# Shaping an antibody against an ArnR1-like winged helix protein

The target is an ArnR1-like winged helix-turn-helix domain-containing protein from Nitrososphaeria, and the sequence shown may be just one domain of it.

Target: MDKRNRFEIVADILTVLEREGAMYKTQIANKCNLDTRMLGRYIDMLLDARLITHDPDQPRAFIITDEGRRYLILYRRIKQMLSDYEFNLH

The site spans helical residues K25 to Q27, D44, L47 and D48, strand residue H54, and loop residues Y24 and D55 to R60. The binder is an antibody Fv, numbered sequentially along each chain.

Starting design: VH: EVQLVESGGGLVQPGGSLRLSCAASGFFSSDIWLHWVRQAPGKGLEWVASILTNHGVTYYADSVKGRFTISADTSKNTAYLQMNSLRAEDTAVYYCAREYVGSDPPGFDYWGQGTLVTVSS VL: DIQMTQSPSSLSASVGDRVTITCRASQSVQDALAWYQQKPGKAPKLLIYSAKTLQSGVPSRFSGSRSGTDFTLTISSLQPEDFATYYCQQFRNTPYTFGQGTKVEIK

Predicted starting complex, target first:
Amino acid sequence: MDKRNRFEIVADILTVLEREGAMYKTQIANKCNLDTRMLGRYIDMLLDARLITHDPDQPRAFIITDEGRRYLILYRRIKQMLSDYEFNLH
Amino acid sequence: EVQLVESGGGLVQPGGSLRLSCAASGFFSSDIWLHWVRQAPGKGLEWVASILTNHGVTYYADSVKGRFTISADTSKNTAYLQMNSLRAEDTAVYYCAREYVGSDPPGFDYWGQGTLVTVSS
Amino acid sequence: DIQMTQSPSSLSASVGDRVTITCRASQSVQDALAWYQQKPGKAPKLLIYSAKTLQSGVPSRFSGSRSGTDFTLTISSLQPEDFATYYCQQFRNTPYTFGQGTKVEIK
């Protein structure tokens, strides 16, 4: 059972893309420990929110956007604040 | 179960325009990659353009950039290739092809039967 | 652009022969390579995708392999219906380039 909340899963996806660059859906699923159907729903949401986009040269690969990097900055700050109180975003 | 049918080919003079259609028998209920591939008479296959149907993300071969526009109308399950400023070297059979977005990339698994475009003065 | 160098351009073989067609990519495409069969007057038909995976409905005499940037399509025992032109295609980077094709003729 996946214990991560949705904000954590988004952060995991964006972190992998920030670190690795352009990645295919199946590579993201593997590195983030998500099944491909579940990842598909996250990919659609992230595209709609413009946190990711398609690679300019590799159409089947995804890259993080500047807004995606902004999400990670905000997420990490929230995590830091909550970890001082041992709180989980459930 | 997906069928792709191209239409709109014909004879056109250099500098002219044509719009090709690719009608799909299935819904584009999720994002699907649709491609145009052409084959000049007696020649090999050449990729022309691609579109991710719901998001409208497009890619073009250098030989057609600025002249051809790929688009999709998901409510009609139809993709289009608007071809402007046509040249003799654009003469080819134009195929519409689908890429199924499954677990691994399957290549272009469904193809239409093609529509002939002849650019001749 | 990634160039796909396909060889041979044509070959003649007898029914039952083992046929091998090769493609070389000018740079790594990993497993993002497909093989197509095209008969005269018809659209291409997908045989193999992801370099080695047989498409549904394709006879098991067809197989694909990869060694680095070298890809091979093998027909283990050529049949009369295998008369066709065969193309490889990389689909890692646009443009999604094809090899020049290999025409297989049955003696």

All structures and outcomes here are computed predictions, and none comes from an experiment.

## Step 1

Problem: The starting design has no reliable placement on the target, so its residues have no known partners. What do light-chain T94→S and Y96→L, both in CDR-L3, do for it?

Solution: The pair gives a predicted loss and is dropped. The antibody still finds no settled position, so contacts cannot explain why.

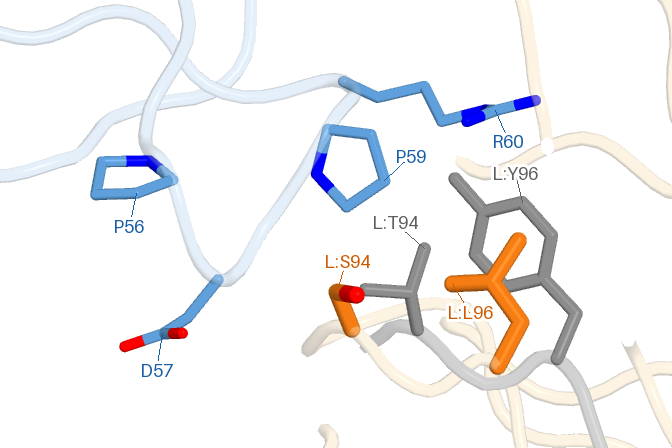
Light-chain T94→S and Y96→L are shown with target P56, D57, P59 and R60, with old side chains gray, new ones orange and target residues blue. Only one of the repeated predictions is pictured each time, with dashes for its possible hydrogen bonds; some don't hold up in repeat predictions, and the text doesn't count them.

## Step 2

Problem: Heavy-chain E99→I, Y100→P and D104→N remove two acids and an aromatic ring from CDR-H3, none with established contacts. How does the design respond?

Solution: A predicted loss follows, and the start is retained. Placement remains uncertain, and no single change can be blamed.

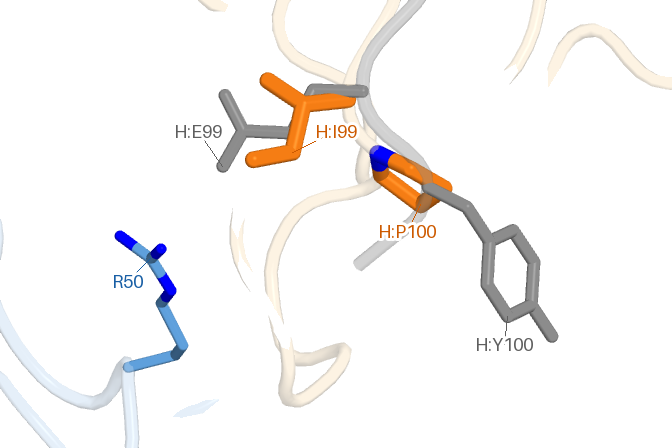
Heavy-chain E99→I and Y100→P appear with target R50, the old binder laid onto the new pose.

## Step 3

Problem: Light-chain R92 in CDR-L3 has no known partner. What happens when R92→S replaces this long, positive side chain with a small polar one?

Solution: The prediction is essentially unchanged, so the start stays. Serine grazes target Y24, D57, Q58 and P59, apparently too lightly to matter.

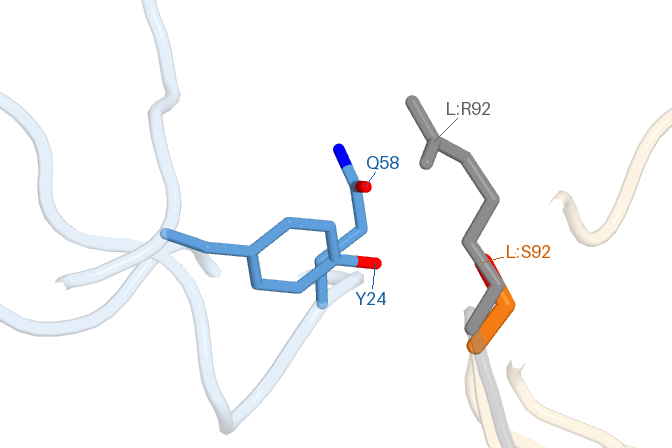
Light-chain R92→S is shown with target Y24 and Q58.

## Step 4

Problem: Heavy-chain Y59→N in CDR-H2 and P106→A in CDR-H3 each remove a ring that has no established contact. Does the design benefit?

Solution: This is a predicted loss, and both changes are discarded. No dependable pose emerges to suggest a reason.

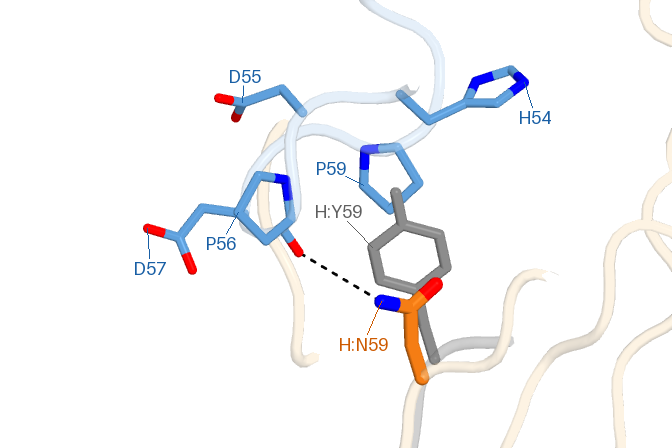
Heavy-chain Y59→N appears with target H54, D55, P56, D57 and P59.

## Step 5

Problem: Light-chain A32→D adds an acid to CDR-L1, while R92→N removes a positive charge from CDR-L3. Neither old residue has a known partner. What follows?

Solution: The pair brings a predicted gain and becomes the best design so far. Light-chain D32 forms a salt bridge with target R60 and lies against target Y24, to which both new residues hydrogen-bond. A more negative surface probably suits R60, though the two changes share the credit.

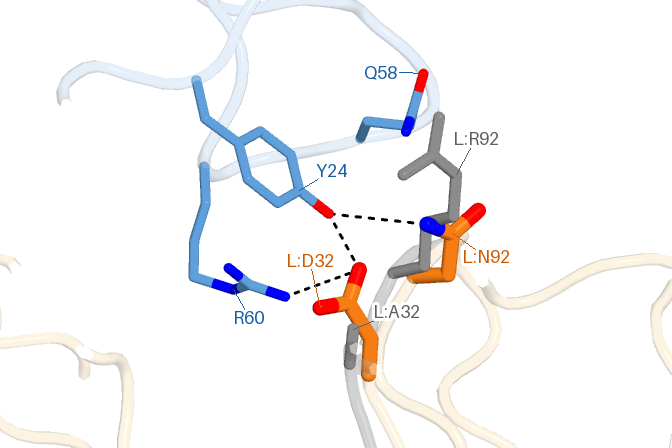
Light-chain R92→N and A32→D are shown with target Y24, Q58 and R60.

## Step 6

Problem: Heavy-chain S103 in CDR-H3 only brushes target T26 and T36. What does the larger side chain of S103→H do?

Solution: There is no clear predicted difference, and serine stays. Histidine rests against target T36, but this peripheral contact seems to add little.

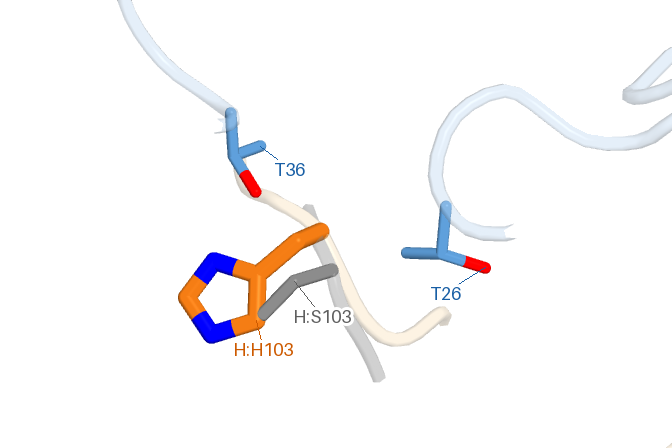
Heavy-chain S103→H appears with target T26 and T36.

## Step 7

Problem: Heavy-chain H55 in CDR-H2 lies against target L47. How does H55→R fare on this helix?

Solution: Arginine earns a predicted gain and is carried forward. It keeps the L47 contact, forms salt bridges with target D44 and D48, and hydrogen-bonds to the D44 backbone. Its long stem and charged tip likely suit a leucine flanked by acids, outweighing heavy-chain L52's loosened contact with target H54.

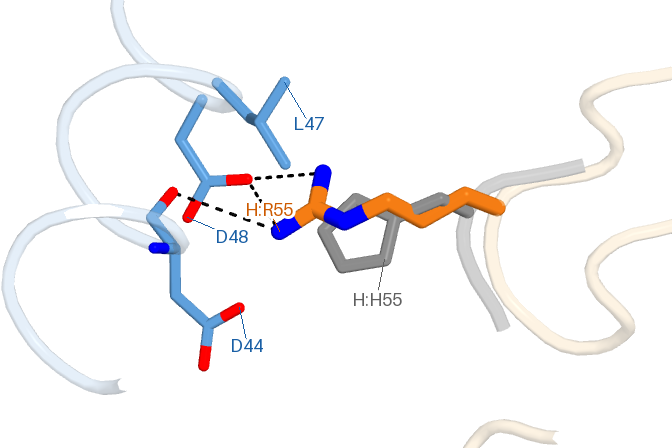
Heavy-chain H55→R is shown with target D44, L47 and D48.

## Step 8

Problem: Light-chain Y96 now sits against target P59. What does Y96→L do on its own?

Solution: It causes a large predicted loss and is rejected. The antibody no longer has a reliable placement. Aromatic faces pair well with proline rings, and leucine probably cannot reproduce tyrosine's fit.

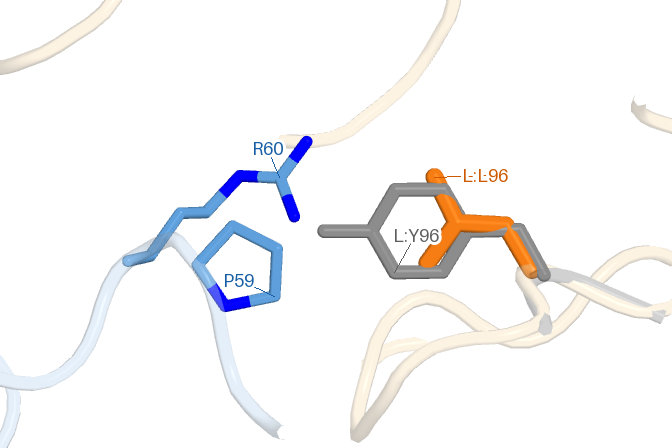
Light-chain Y96→L appears with target P59 and R60, the variant laid onto the earlier design's pose.

## Step 9

Problem: Heavy-chain L52 in CDR-H2 makes only glancing contact with target H54. Is the longer, charged side chain of L52→K a better match?

Solution: The outcome is a predicted loss, so leucine remains. Lysine makes fuller contact with H54 but gains no salt bridge, and its unpaired charge may cost more than the contact returns.

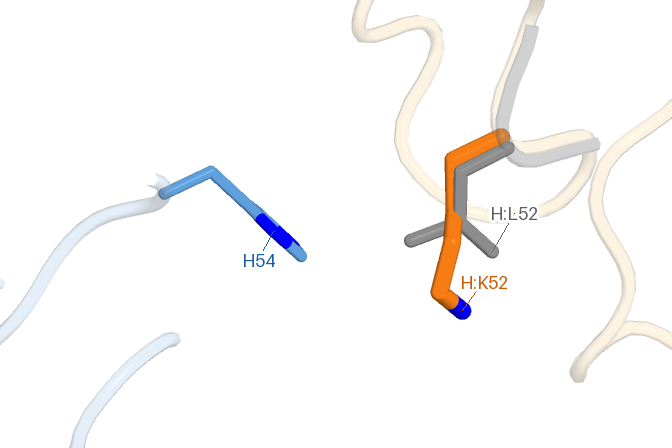
Heavy-chain L52→K is shown with target H54.

## Step 10

Problem: Heavy-chain L52→A shortens the residue skimming target H54, and light-chain Y96→F removes the hydroxyl from the ring against target P59. What is their joint effect?

Solution: Together they produce a large predicted loss and are set aside. The pose becomes uncertain. The leucine's bulk, the tyrosine's hydroxyl or both may matter, so an aromatic ring at light-chain 96 is no guarantee.

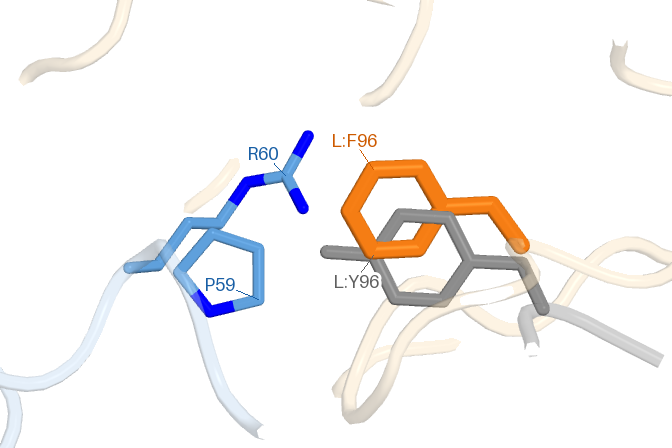
Light-chain Y96→F appears with target P59 and R60.

## Step 11

Problem: Light-chain N93 in CDR-L3 rests against target D57. What comes of N93→R?

Solution: A predicted gain makes this the best design so far. Arginine forms a salt bridge with D57, and both touches and hydrogen-bonds to target Q58. Its charge and reach likely let it engage these loop residues more fully than asparagine can.

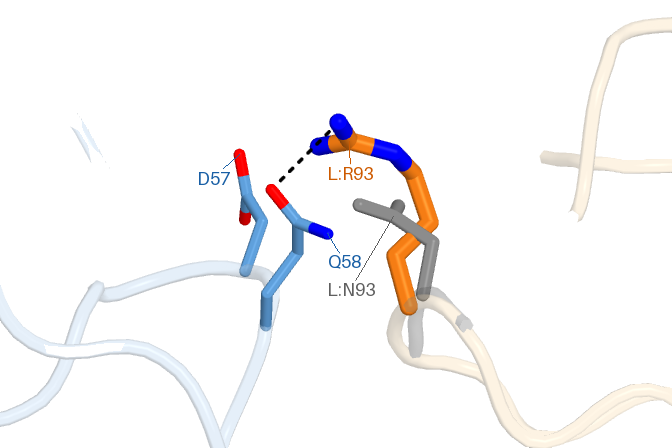
Light-chain N93→R is shown with target D57 and Q58.

## Step 12

Problem: Heavy-chain W33 in CDR-H1 presses against target P59. How does another aromatic residue compare, in W33→Y?

Solution: Tyrosine brings a predicted loss, and tryptophan stays. The new ring still meets P59 and hydrogen-bonds to its backbone, while heavy-chain D31 gains a salt bridge with target K25. These contacts do not explain the result, though tryptophan's broader face may fit better.

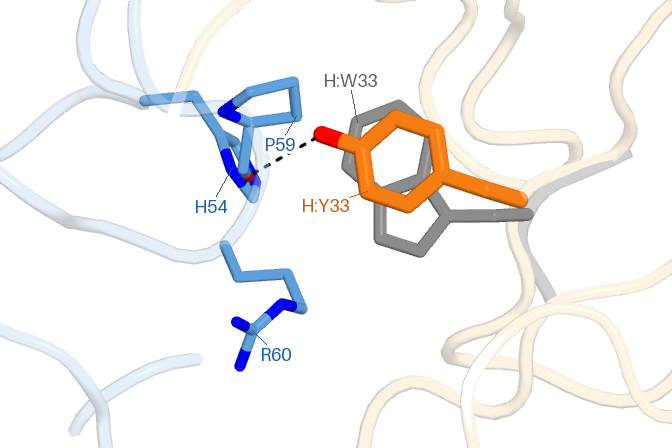
Heavy-chain W33→Y appears with target H54, P59 and R60.

## Step 13

Problem: Heavy-chain W33→F alters a ring against target P59, heavy-chain R55→H replaces the partner of target D44, L47 and D48, and light-chain N92→R replaces a hydrogen-bond partner of target Y24. Where does this leave the design?

Solution: The predicted loss is large, and none is kept. Heavy-chain F33 touches target H54 and P59, and light-chain R92 lies against Y24 and still bonds to it. Heavy-chain H55 retains L47 and hydrogen-bonds to D48, but both salt bridges vanish. Light-chain R93 and T94 also lose hydrogen bonds to target Q58 and the D57 backbone, respectively. Step 7 suggests that reverting heavy-chain 55 accounts for part of the damage.

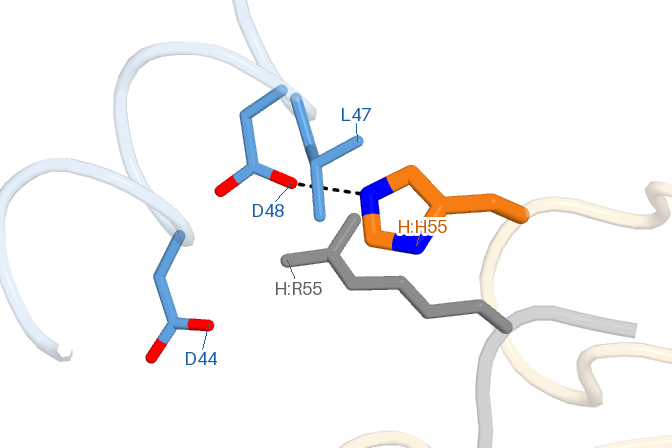
Heavy-chain R55→H is shown with target D44, L47 and D48.

## Step 14

Problem: Heavy-chain S103 skims target T26 and T36, light-chain N92 hydrogen-bonds to target Y24, and light-chain Y96 meets target P59. What happens with S103→R, N92→D and Y96→W together?

Solution: A large predicted loss rules out the set, which has no dependable pose. Every replacement of light-chain Y96 so far has accompanied a loss, but the two new charges could also contribute.

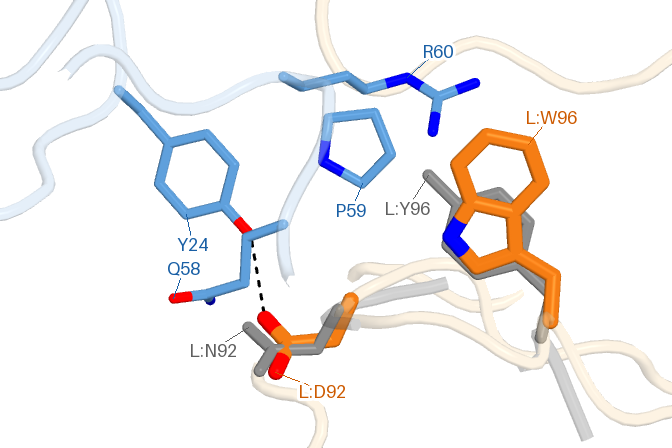
Light-chain N92→D and Y96→W appear with target Y24, Q58, P59 and R60.

## Step 15

Problem: Heavy-chain T53 in CDR-H2 and P106 in CDR-H3 make no consistent target contact, while light-chain F91 in CDR-L3 grazes target Y24 and R60. What do T53→P, P106→G and F91→Y achieve?

Solution: They deliver a predicted gain and are all kept. Light-chain Y91 and heavy-chain V101 now lie against R60, which heavy-chain G106 brushes, while heavy-chain P53 still has no regular partner. Heavy-chain D104 gains hydrogen bonds to the backbone of target K25 and T26, although heavy-chain E99 loses its salt bridge with R60. Glycine may let CDR-H3 settle differently, but no change is isolated.

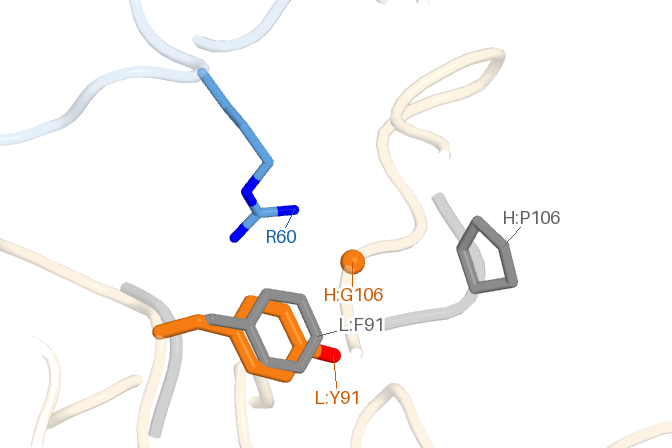
Light-chain F91→Y and heavy-chain P106→G are shown with target R60.

## The resulting design

The design from step 15 is the best overall, with a large predicted gain over the start and a confidently modelled interface. It carries heavy-chain T53→P, H55→R and P106→G, and light-chain A32→D, F91→Y, R92→N and N93→R.

Final design: VH: EVQLVESGGGLVQPGGSLRLSCAASGFFSSDIWLHWVRQAPGKGLEWVASILPNRGVTYYADSVKGRFTISADTSKNTAYLQMNSLRAEDTAVYYCAREYVGSDPGGFDYWGQGTLVTVSS VL: DIQMTQSPSSLSASVGDRVTITCRASQSVQDDLAWYQQKPGKAPKLLIYSAKTLQSGVPSRFSGSRSGTDFTLTISSLQPEDFATYYCQQYNRTPYTFGQGTKVEIK

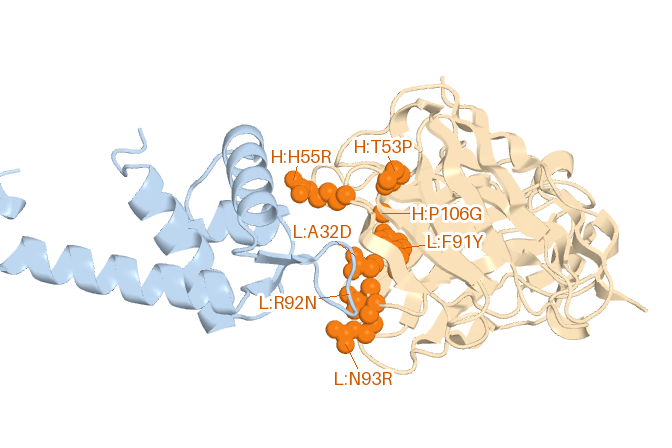
The whole final complex shows the target in pale blue, the binder in pale orange and side chains that differ from the start as orange spheres.

## What this target wants

The predictions favor complementary charges around an aromatic centre. Arginine at heavy-chain 55 serves target D44, L47 and D48, and arginine at light-chain 93 serves target D57 and Q58. Each helps as a single change. Target P59 is surrounded by heavy-chain W33 and Y59 and light-chain T94 and Y96.

At target Y24 and R60, the favored design offers an acid at light-chain 32, tyrosine at 91 and a neutral amide at 92, although these arrived in combinations. Heavy-chain D104 hydrogen-bonds to the target's K25–T26 stretch, and heavy-chain D31 pairs with K25.

The predictions argue against leucine at light-chain 96, with any replacement there suspect, and against tyrosine at heavy-chain 33 or lysine at heavy-chain 52. Extra contacts alone do not assure a predicted gain.